# Exploring a nanobody interface with a Holdemania DUF1934 protein

The target is a DUF1934 domain-containing protein from Holdemania: MISKPKQVRVVRTDLNTGQTECLCECACEVAGGNQLFYTETGPDRCPVRVEIQSQSITIQRQGEAVTTMFLVLHQRSVSRIQTEFGVFEIGNLTTLLEQTEDCWRVAYEIGEPGQPSDRFQIEWFFKEAEA

The starting binder is a nanobody: EVQLVESGGGLVQPGGSLRLSCAASGFTFSRSLMSWVRQAPGKGLEWVATINPISGSTYYVDSVKGRFTISRDNAKKSLYLQMNSLRAEDTAVYYCARIPTKLLGYSDDDGKNHRGQGTLVTVSS

The site lies mostly on the target's strands. It combines hydrophobic residues, including Met69, Ile81, Phe88, Ile90 and Ile110, with charged ones such as Arg12, Glu64 and Asp118, while a target loop presents Phe85.

All structures and binding outcomes here are predictions from a modeled interface, not measurements. Numbering is sequential along each chain rather than following an antibody scheme. Each step makes substitutions in the parent sequence, the best nanobody so far.

## 1. What happens with Lys102 to Arg and Asp110 to Glu?

In CDR3, Lys102 hydrogen-bonds through its backbone to target Arg12 and lies against target Leu23 and the like-charged Arg61. Asp110 grazes target Asp44.

Result: Computed binding is about the same, and the parent sequence stays. Arg102 trades the Arg61 contact for a salt bridge to target Glu21, with no evident net benefit.

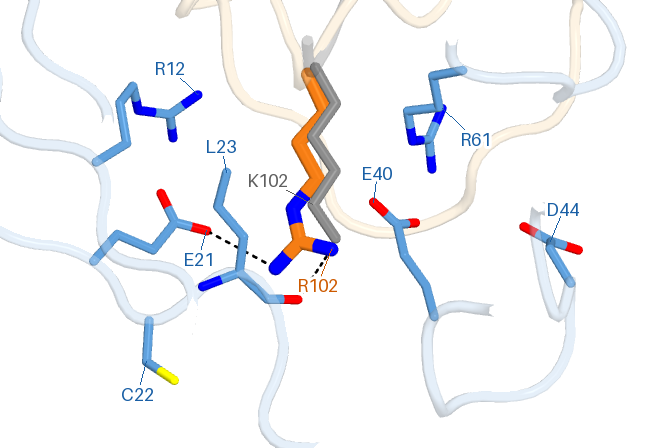
Lys102 to Arg, with the old side chain gray, the new one orange, and target residues including Arg12, Glu21 and Arg61 blue. Only one of the repeated predictions is pictured each time, with dashes for its possible hydrogen bonds; the text counts only contacts that most of the models share.

## 2. What about Lys102 to Gln and Tyr106 to Phe?

Lys102 sits beside target Arg61. Tyr106, also in CDR3, rests on target Asp118 and Phe120 and hydrogen-bonds to the aspartate.

Result: The pair is expected to hurt. Gln102 removes the charge repulsion, and Phe106 exchanges its hydrogen bond for contact with target Ile110. Binder Leu104 loses its backbone hydrogen bond to target Tyr108, a possible cost.

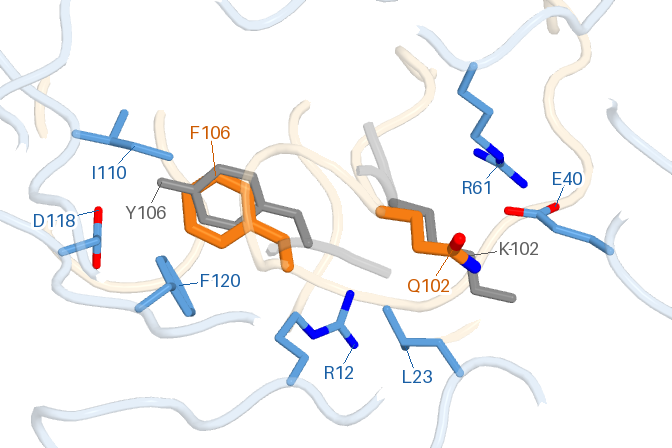
Lys102 to Gln and Tyr106 to Phe near target Arg61, Ile110 and Asp118.

## 3. How do Gly105 to Leu and Asn113 to Leu fare?

The backbones of these CDR3 residues hydrogen-bond to target Arg12 and Glu64, respectively. Asn113 also meets target Glu84 and Phe85.

Result: Computed binding goes down. Leu113 keeps its predecessor's contacts, while Leu105 leaves Arg12 for target Ile90 and Ile110. The nanobody shifts and loses some CDR2 contacts, perhaps to accommodate the bulk.

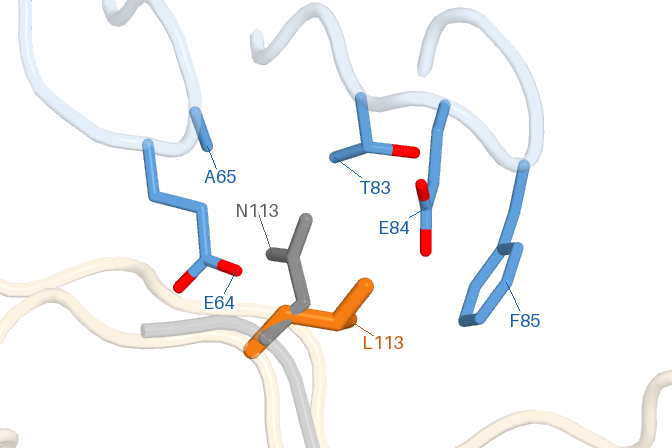
Asn113 to Leu beside target Glu64, Glu84 and Phe85.

## 4. What do Arg31 to Asn and Ile54 to Gly do?

Arg31 in CDR1 hydrogen-bonds to target Gln19. Ile54 in CDR2 only brushes target Asp14 and Asp118.

Result: The pair is predicted to stabilize the complex and enters the parent sequence. Asn31 has no lasting contact, Gly54 grazes Asp118, and binder Asn113 settles against target Glu64. These contacts do not clearly explain the gain.

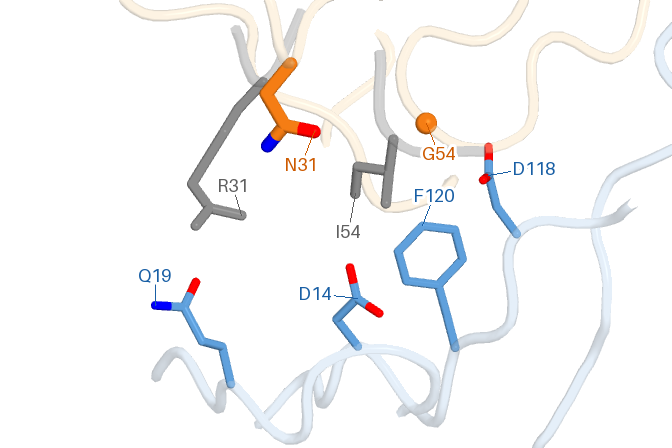
Ile54 to Gly and Arg31 to Asn near target Asp14, Gln19 and Asp118.

## 5. What follows from Pro100 to Ala and Tyr106 to Phe?

Pro100 in CDR3 skims target Ala65 and Thr67. Tyr106 hydrogen-bonds to target Asp118 and lies against it and Phe120.

Result: Computed binding goes up, and both substitutions carry forward. Ala100 makes little contact, while Phe106 gives up the hydrogen bond and reaches target Ile110. Phe106 also appears in step 2, so its context seems to matter; removing proline may let the loop relax.

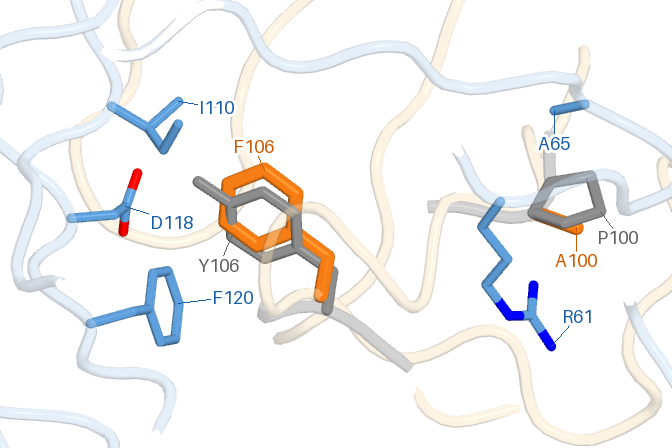
Tyr106 to Phe and Pro100 to Ala with target Ala65, Ile110 and Phe120.

## 6. What about Phe106 to Tyr and Lys112 to Ser?

Phe106 contacts target Ile110, Asp118 and Phe120. Lys112 in CDR3 forms a salt bridge with target Glu64.

Result: Predicted affinity holds level, leaving the parent sequence in place. Tyr106 keeps the packing and regains the Asp118 hydrogen bond, while Ser112 hydrogen-bonds to Glu64. Either ring appears acceptable at 106.

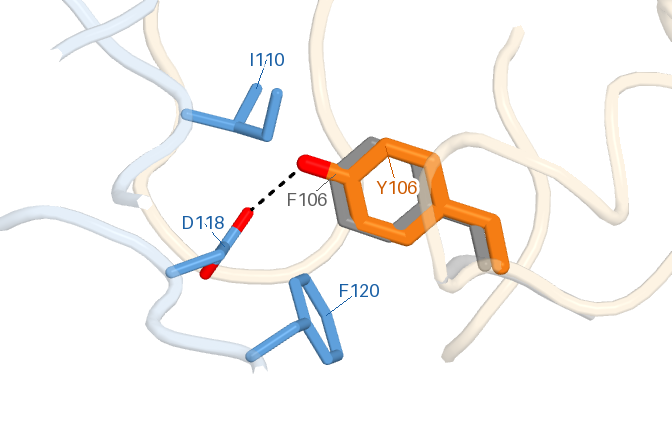
Phe106 to Tyr against target Ile110, Asp118 and Phe120.

## 7. How do Lys112 to Ser and Asn113 to Ser fare?

Lys112 pairs with target Glu64. Asn113 hydrogen-bonds to target Glu64 and Glu84 and nestles against both and Phe85.

Result: This is expected to reduce affinity sharply. Ser112 scarcely reaches Glu64, and Ser113 retains only Phe85. Since Ser112 is tolerated in step 6, losing the Asn113 network is the likelier cause.

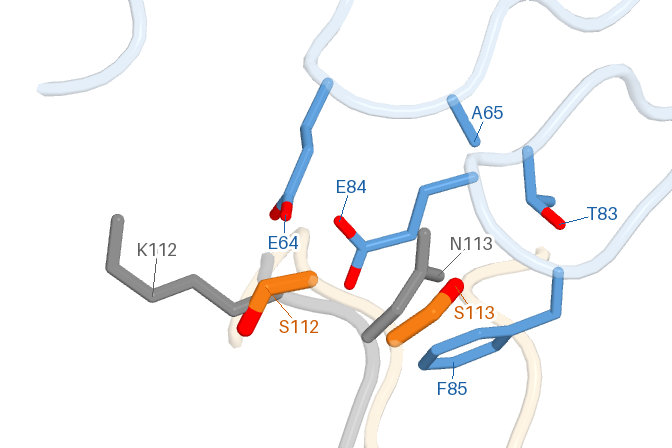
Asn113 to Ser and Lys112 to Ser beside target Glu64, Glu84 and Phe85.

## 8. What happens with Thr101 to Phe and Gly105 to Ala?

Thr101 in CDR3 rests on target Ile81. Gly105 lightly touches target Arg12, Tyr108 and Phe120.

Result: The pair is predicted to destabilize the complex greatly. Neither larger side chain finds a new partner. Binder Leu104 loses its bond to Tyr108 and binder Phe106 leaves target Ile110, suggesting a disturbed loop.

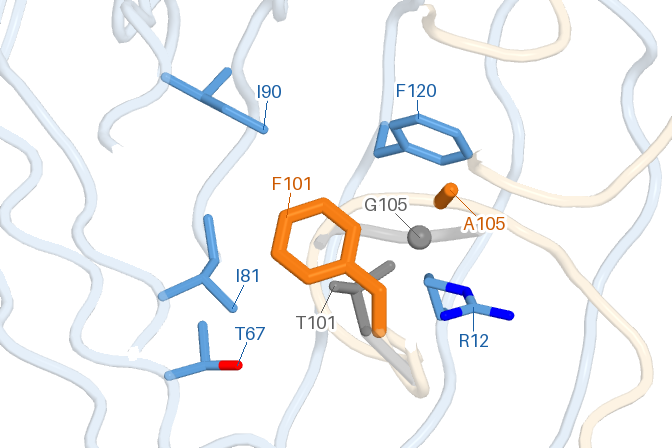
Thr101 to Phe and Gly105 to Ala near target Arg12, Ile81 and Phe120.

## 9. What do Ser55 to Asp and Gly105 to Tyr do?

Ser55 in CDR2 lies along target Pro116 and Ser117, hydrogen-bonding to the Pro116 backbone and to target Asp118. Gly105 makes only glancing contacts.

Result: Computed binding goes down steeply. Tyr105 engages target Arg12, Ile110 and Phe120, but Asp55 loses the serine's hydrogen bonds. A carboxylate plausibly sits poorly near Asp118.

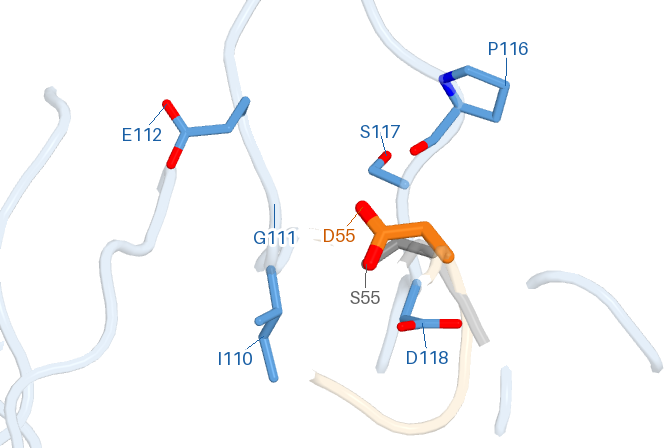
Ser55 to Asp near target Glu112, Pro116 and Asp118.

## 10. What about Tyr59 to Trp and Phe106 to Ile?

Tyr59 in CDR2 covers target Ile90 and Glu112. Phe106 meets target Ile110, Asp118 and Phe120.

Result: The substitutions are expected to hurt badly. Trp59 swaps Glu112 for Ile110, and Ile106 merely grazes target Arg12. A short, branched side chain probably cannot replace the ring's broad packing surface, though Trp59 may contribute.

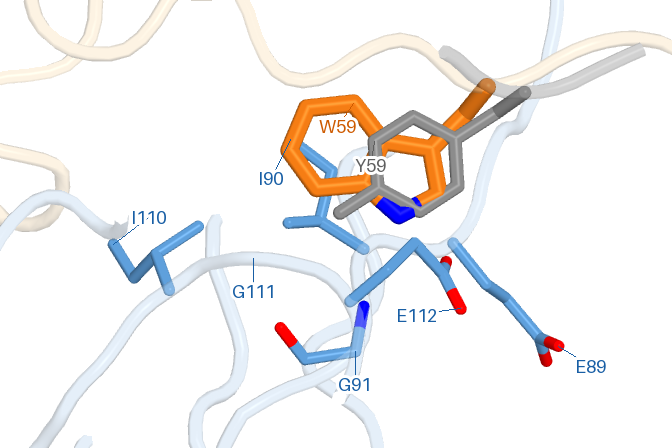
Tyr59 to Trp among target Ile90, Ile110 and Glu112.

## 11. How do Gly54 to Glu and Ser57 to Asn fare?

In CDR2, Gly54 brushes target Asp118, and Ser57 hydrogen-bonds to target Gln115.

Result: This combination is predicted to destabilize the complex. Asn57 contacts target Gly111 instead, Glu54 brings negative charge close to Asp118, and binder Ser55 loses its backbone bond to that aspartate. Repulsion is a likely contributor.

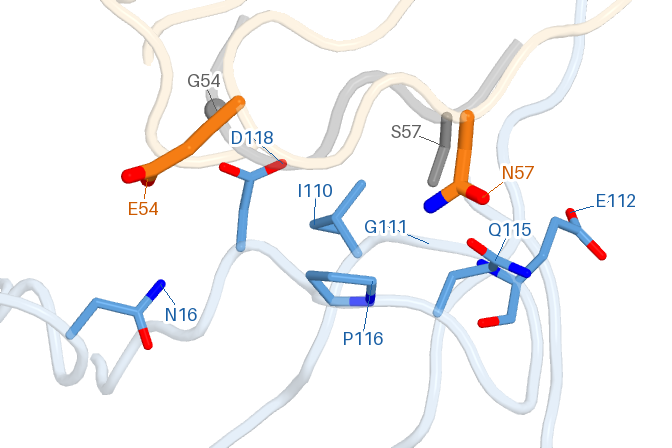
Ser57 to Asn and Gly54 to Glu near target Gly111, Gln115 and Asp118.

## 12. What follows from Gly105 to Leu and Gly111 to Gln?

Both CDR3 glycines make faint contacts, Gly105 around target Arg12 and Gly111 with target Asp44 and Glu64.

Result: Computed binding goes down by a wide margin. Gln111 meets Asp44 and hydrogen-bonds to target Arg61, and the Leu105 backbone bonds to Arg12. However, binder Leu104 loses target Thr67 and Tyr108, so the new bonds may come at the expense of loop fit.

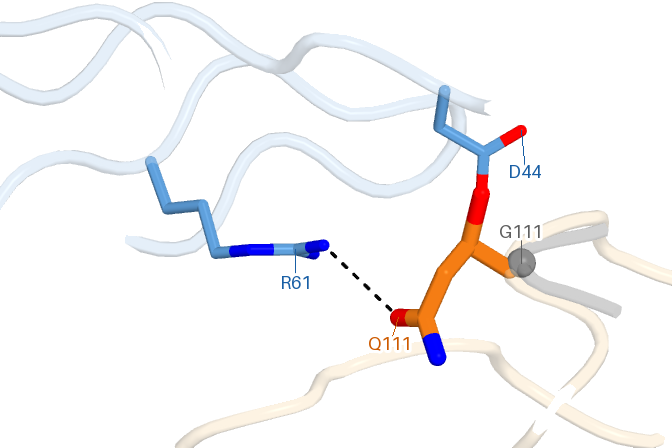
Gly111 to Gln with target Asp44 and Arg61.

## 13. What happens with Ser55 to Arg and Ala100 to Met?

Ser55 hydrogen-bonds to target Pro116 and Asp118, while Ala100 skims target Ala65.

Result: The pair is expected to reduce affinity substantially. Arg55 keeps the packing and its backbone bond to Asp118, but not the serine's side-chain bonds. Met100 adds no contact. Either position may be poorly suited to a long side chain.

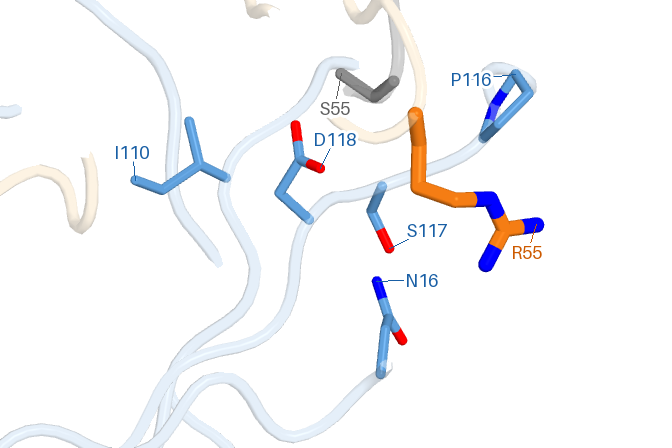
Ser55 to Arg along target Pro116, Ser117 and Asp118.

## 14. What do Asn52 to Leu and Gly54 to Arg do?

In the current parent sequence, Asn52 of CDR2 only grazes target Ile90, Ile110, Gly111 and Asp118. Gly54 hardly reaches Asp118.

Result: This is expected to enhance affinity, and both join the parent sequence. Leu52 presses against Ile90 and Ile110, and Arg54 forms salt bridges with target Asp14 and Asp118. Each matches its surroundings, hydrophobic to hydrophobic and positive to negative, so both may contribute.

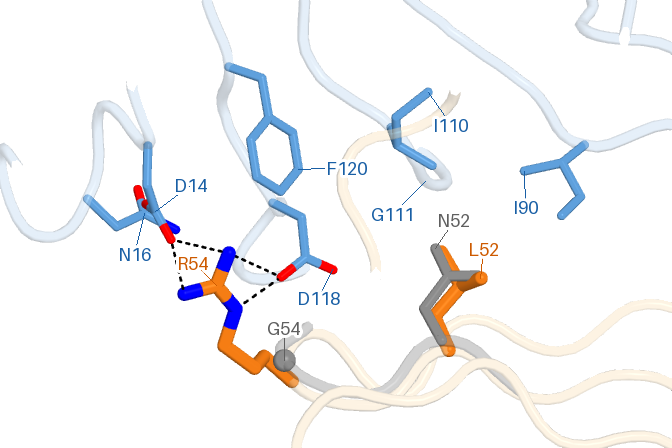
Gly54 to Arg and Asn52 to Leu with target Asp14, Ile90, Ile110 and Asp118.

## 15. What about Pro53 to Ala and Gly105 to Phe?

Pro53 in CDR2 brushes target Asp118. Gly105 lightly touches target Arg12, Tyr108 and Phe120.

Result: Computed binding goes down. Ala53 adds nothing, while Phe105 bonds to Arg12 through its backbone and covers target Ile110, Asp118 and Phe120. It appears to displace its neighbors: binder Phe106 leaves Ile110, and binder Arg54 loses Asp118.

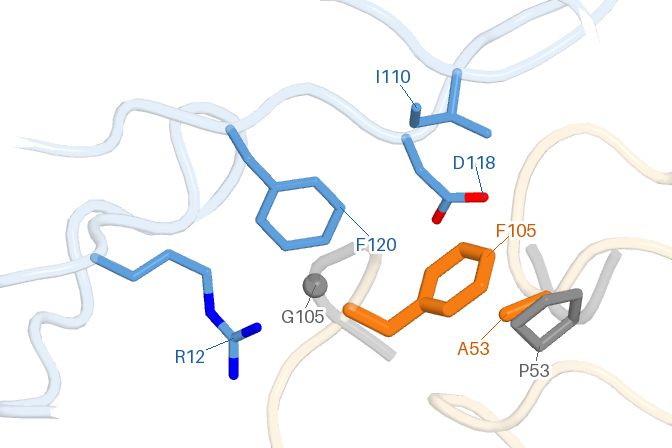
Gly105 to Phe and Pro53 to Ala near target Arg12, Ile110 and Asp118.

## 16. How do Ser55 to Lys and Ala97 to Lys fare?

Ser55 now rests on target Ser117 alone. Ala97, at the base of CDR3, contacts target Phe85.

Result: The lysines are expected to hurt. Lys55 moves to target Pro116. Lys97 still meets Phe85, but binder Asn113 loses that ring and binder Ile99 loses target Thr83. A long, charged side chain may crowd this hydrophobic patch.

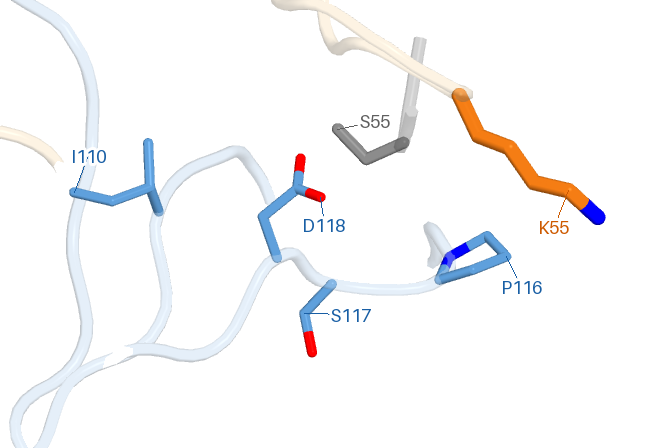
Ser55 to Lys beside target Pro116 and Ser117.

## 17. What happens with Ser55 to Lys and Gly105 to Asp?

Ser55 contacts target Ser117, and Gly105 skims target Arg12, Tyr108 and Phe120.

Result: Computed binding is essentially unchanged, so the parent sequence stays. Lys55 has no stable partner, and the Asp105 backbone bonds to Arg12. Binder Leu104 loses its Tyr108 bond, which is evidently not indispensable. Tolerance of Lys55 here points toward Lys97 as the problem in step 16.

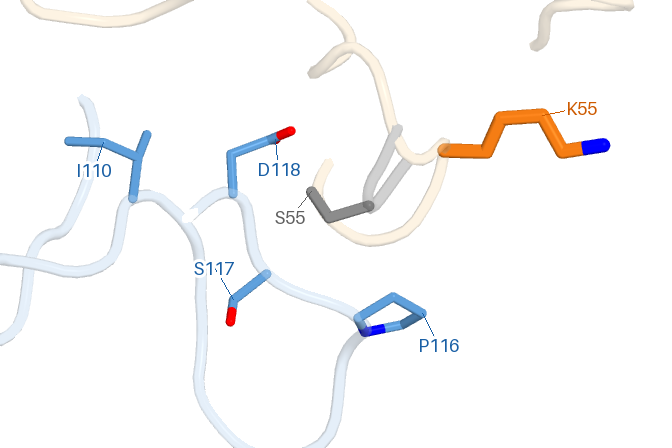
Ser55 to Lys with target Pro116, Ser117 and Asp118.

## 18. What do Tyr59 to Leu and Leu104 to Phe do?

Tyr59 lies on target Ile90 and hydrogen-bonds to target Gly91 and Glu112. Leu104 in CDR3 sits against target Thr67, Met69 and Ile81, its backbone bonded to target Tyr108.

Result: The pair is predicted to destabilize the complex. Leu59 adds target Phe88, and Phe104 adds target Ser79, Ile90 and Ile110. Both positions lose their hydrogen bonds, and binder Arg54 loses target Asp118. The extra packing apparently does not compensate.

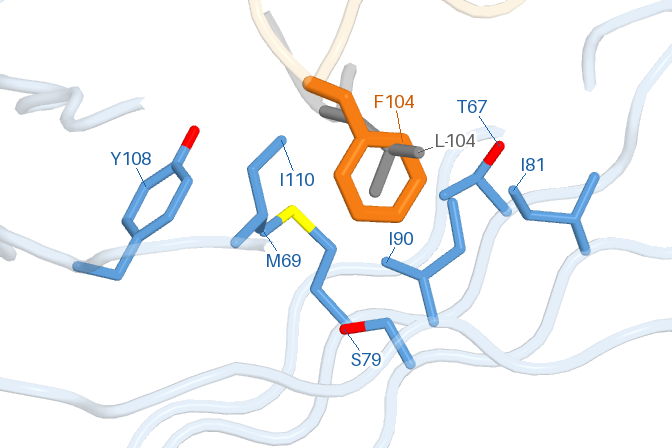
Leu104 to Phe among target Met69, Ile81, Ile90 and Tyr108.

## What this target wants from a binder

The best design comes from step 14: EVQLVESGGGLVQPGGSLRLSCAASGFTFSNSLMSWVRQAPGKGLEWVATILPRSGSTYYVDSVKGRFTISRDNAKKSLYLQMNSLRAEDTAVYYCARIATKLLGFSDDDGKNHRGQGTLVTVSS

It carries Arg31 to Asn, Asn52 to Leu, Ile54 to Arg (by way of Gly), Pro100 to Ala and Tyr106 to Phe. Its computed binding is far better than the starting nanobody's, and its interface is modeled confidently.

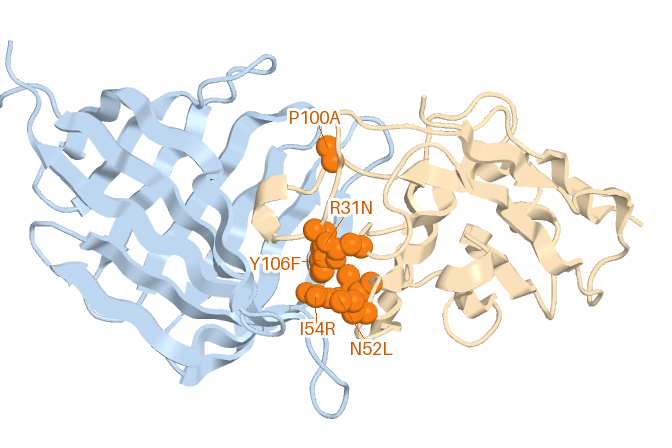
The final complex, with the target pale blue, the binder pale orange, and side chains that differ from the start as orange spheres.

The predictions favor a hydrophobic center. Binder Leu103 and Leu104 cover the strands around target Thr67 and Met69, and an aromatic residue at 106 meets target Ile110 and Phe120. Binder Val37, Leu45, Trp47, Ala97 and Ile99 gather around target Phe85 and Phe88.

In CDR2, they favor leucine at 52 against the target's isoleucines, together with arginine at 54 facing target Asp14 and Asp118. They also favor keeping residues that both pack and hydrogen-bond: Tyr59 at target Glu112, and Asn113 at target Glu64.

The predictions argue against acidic residues at binder positions 54 and 55, lysine at 97, and losing the ring at 106. Glycine is the safest choice at 105, where aspartate is the only replacement tried that appears in a design without a predicted loss. Because the substitutions come in pairs, these single-position preferences remain inferences.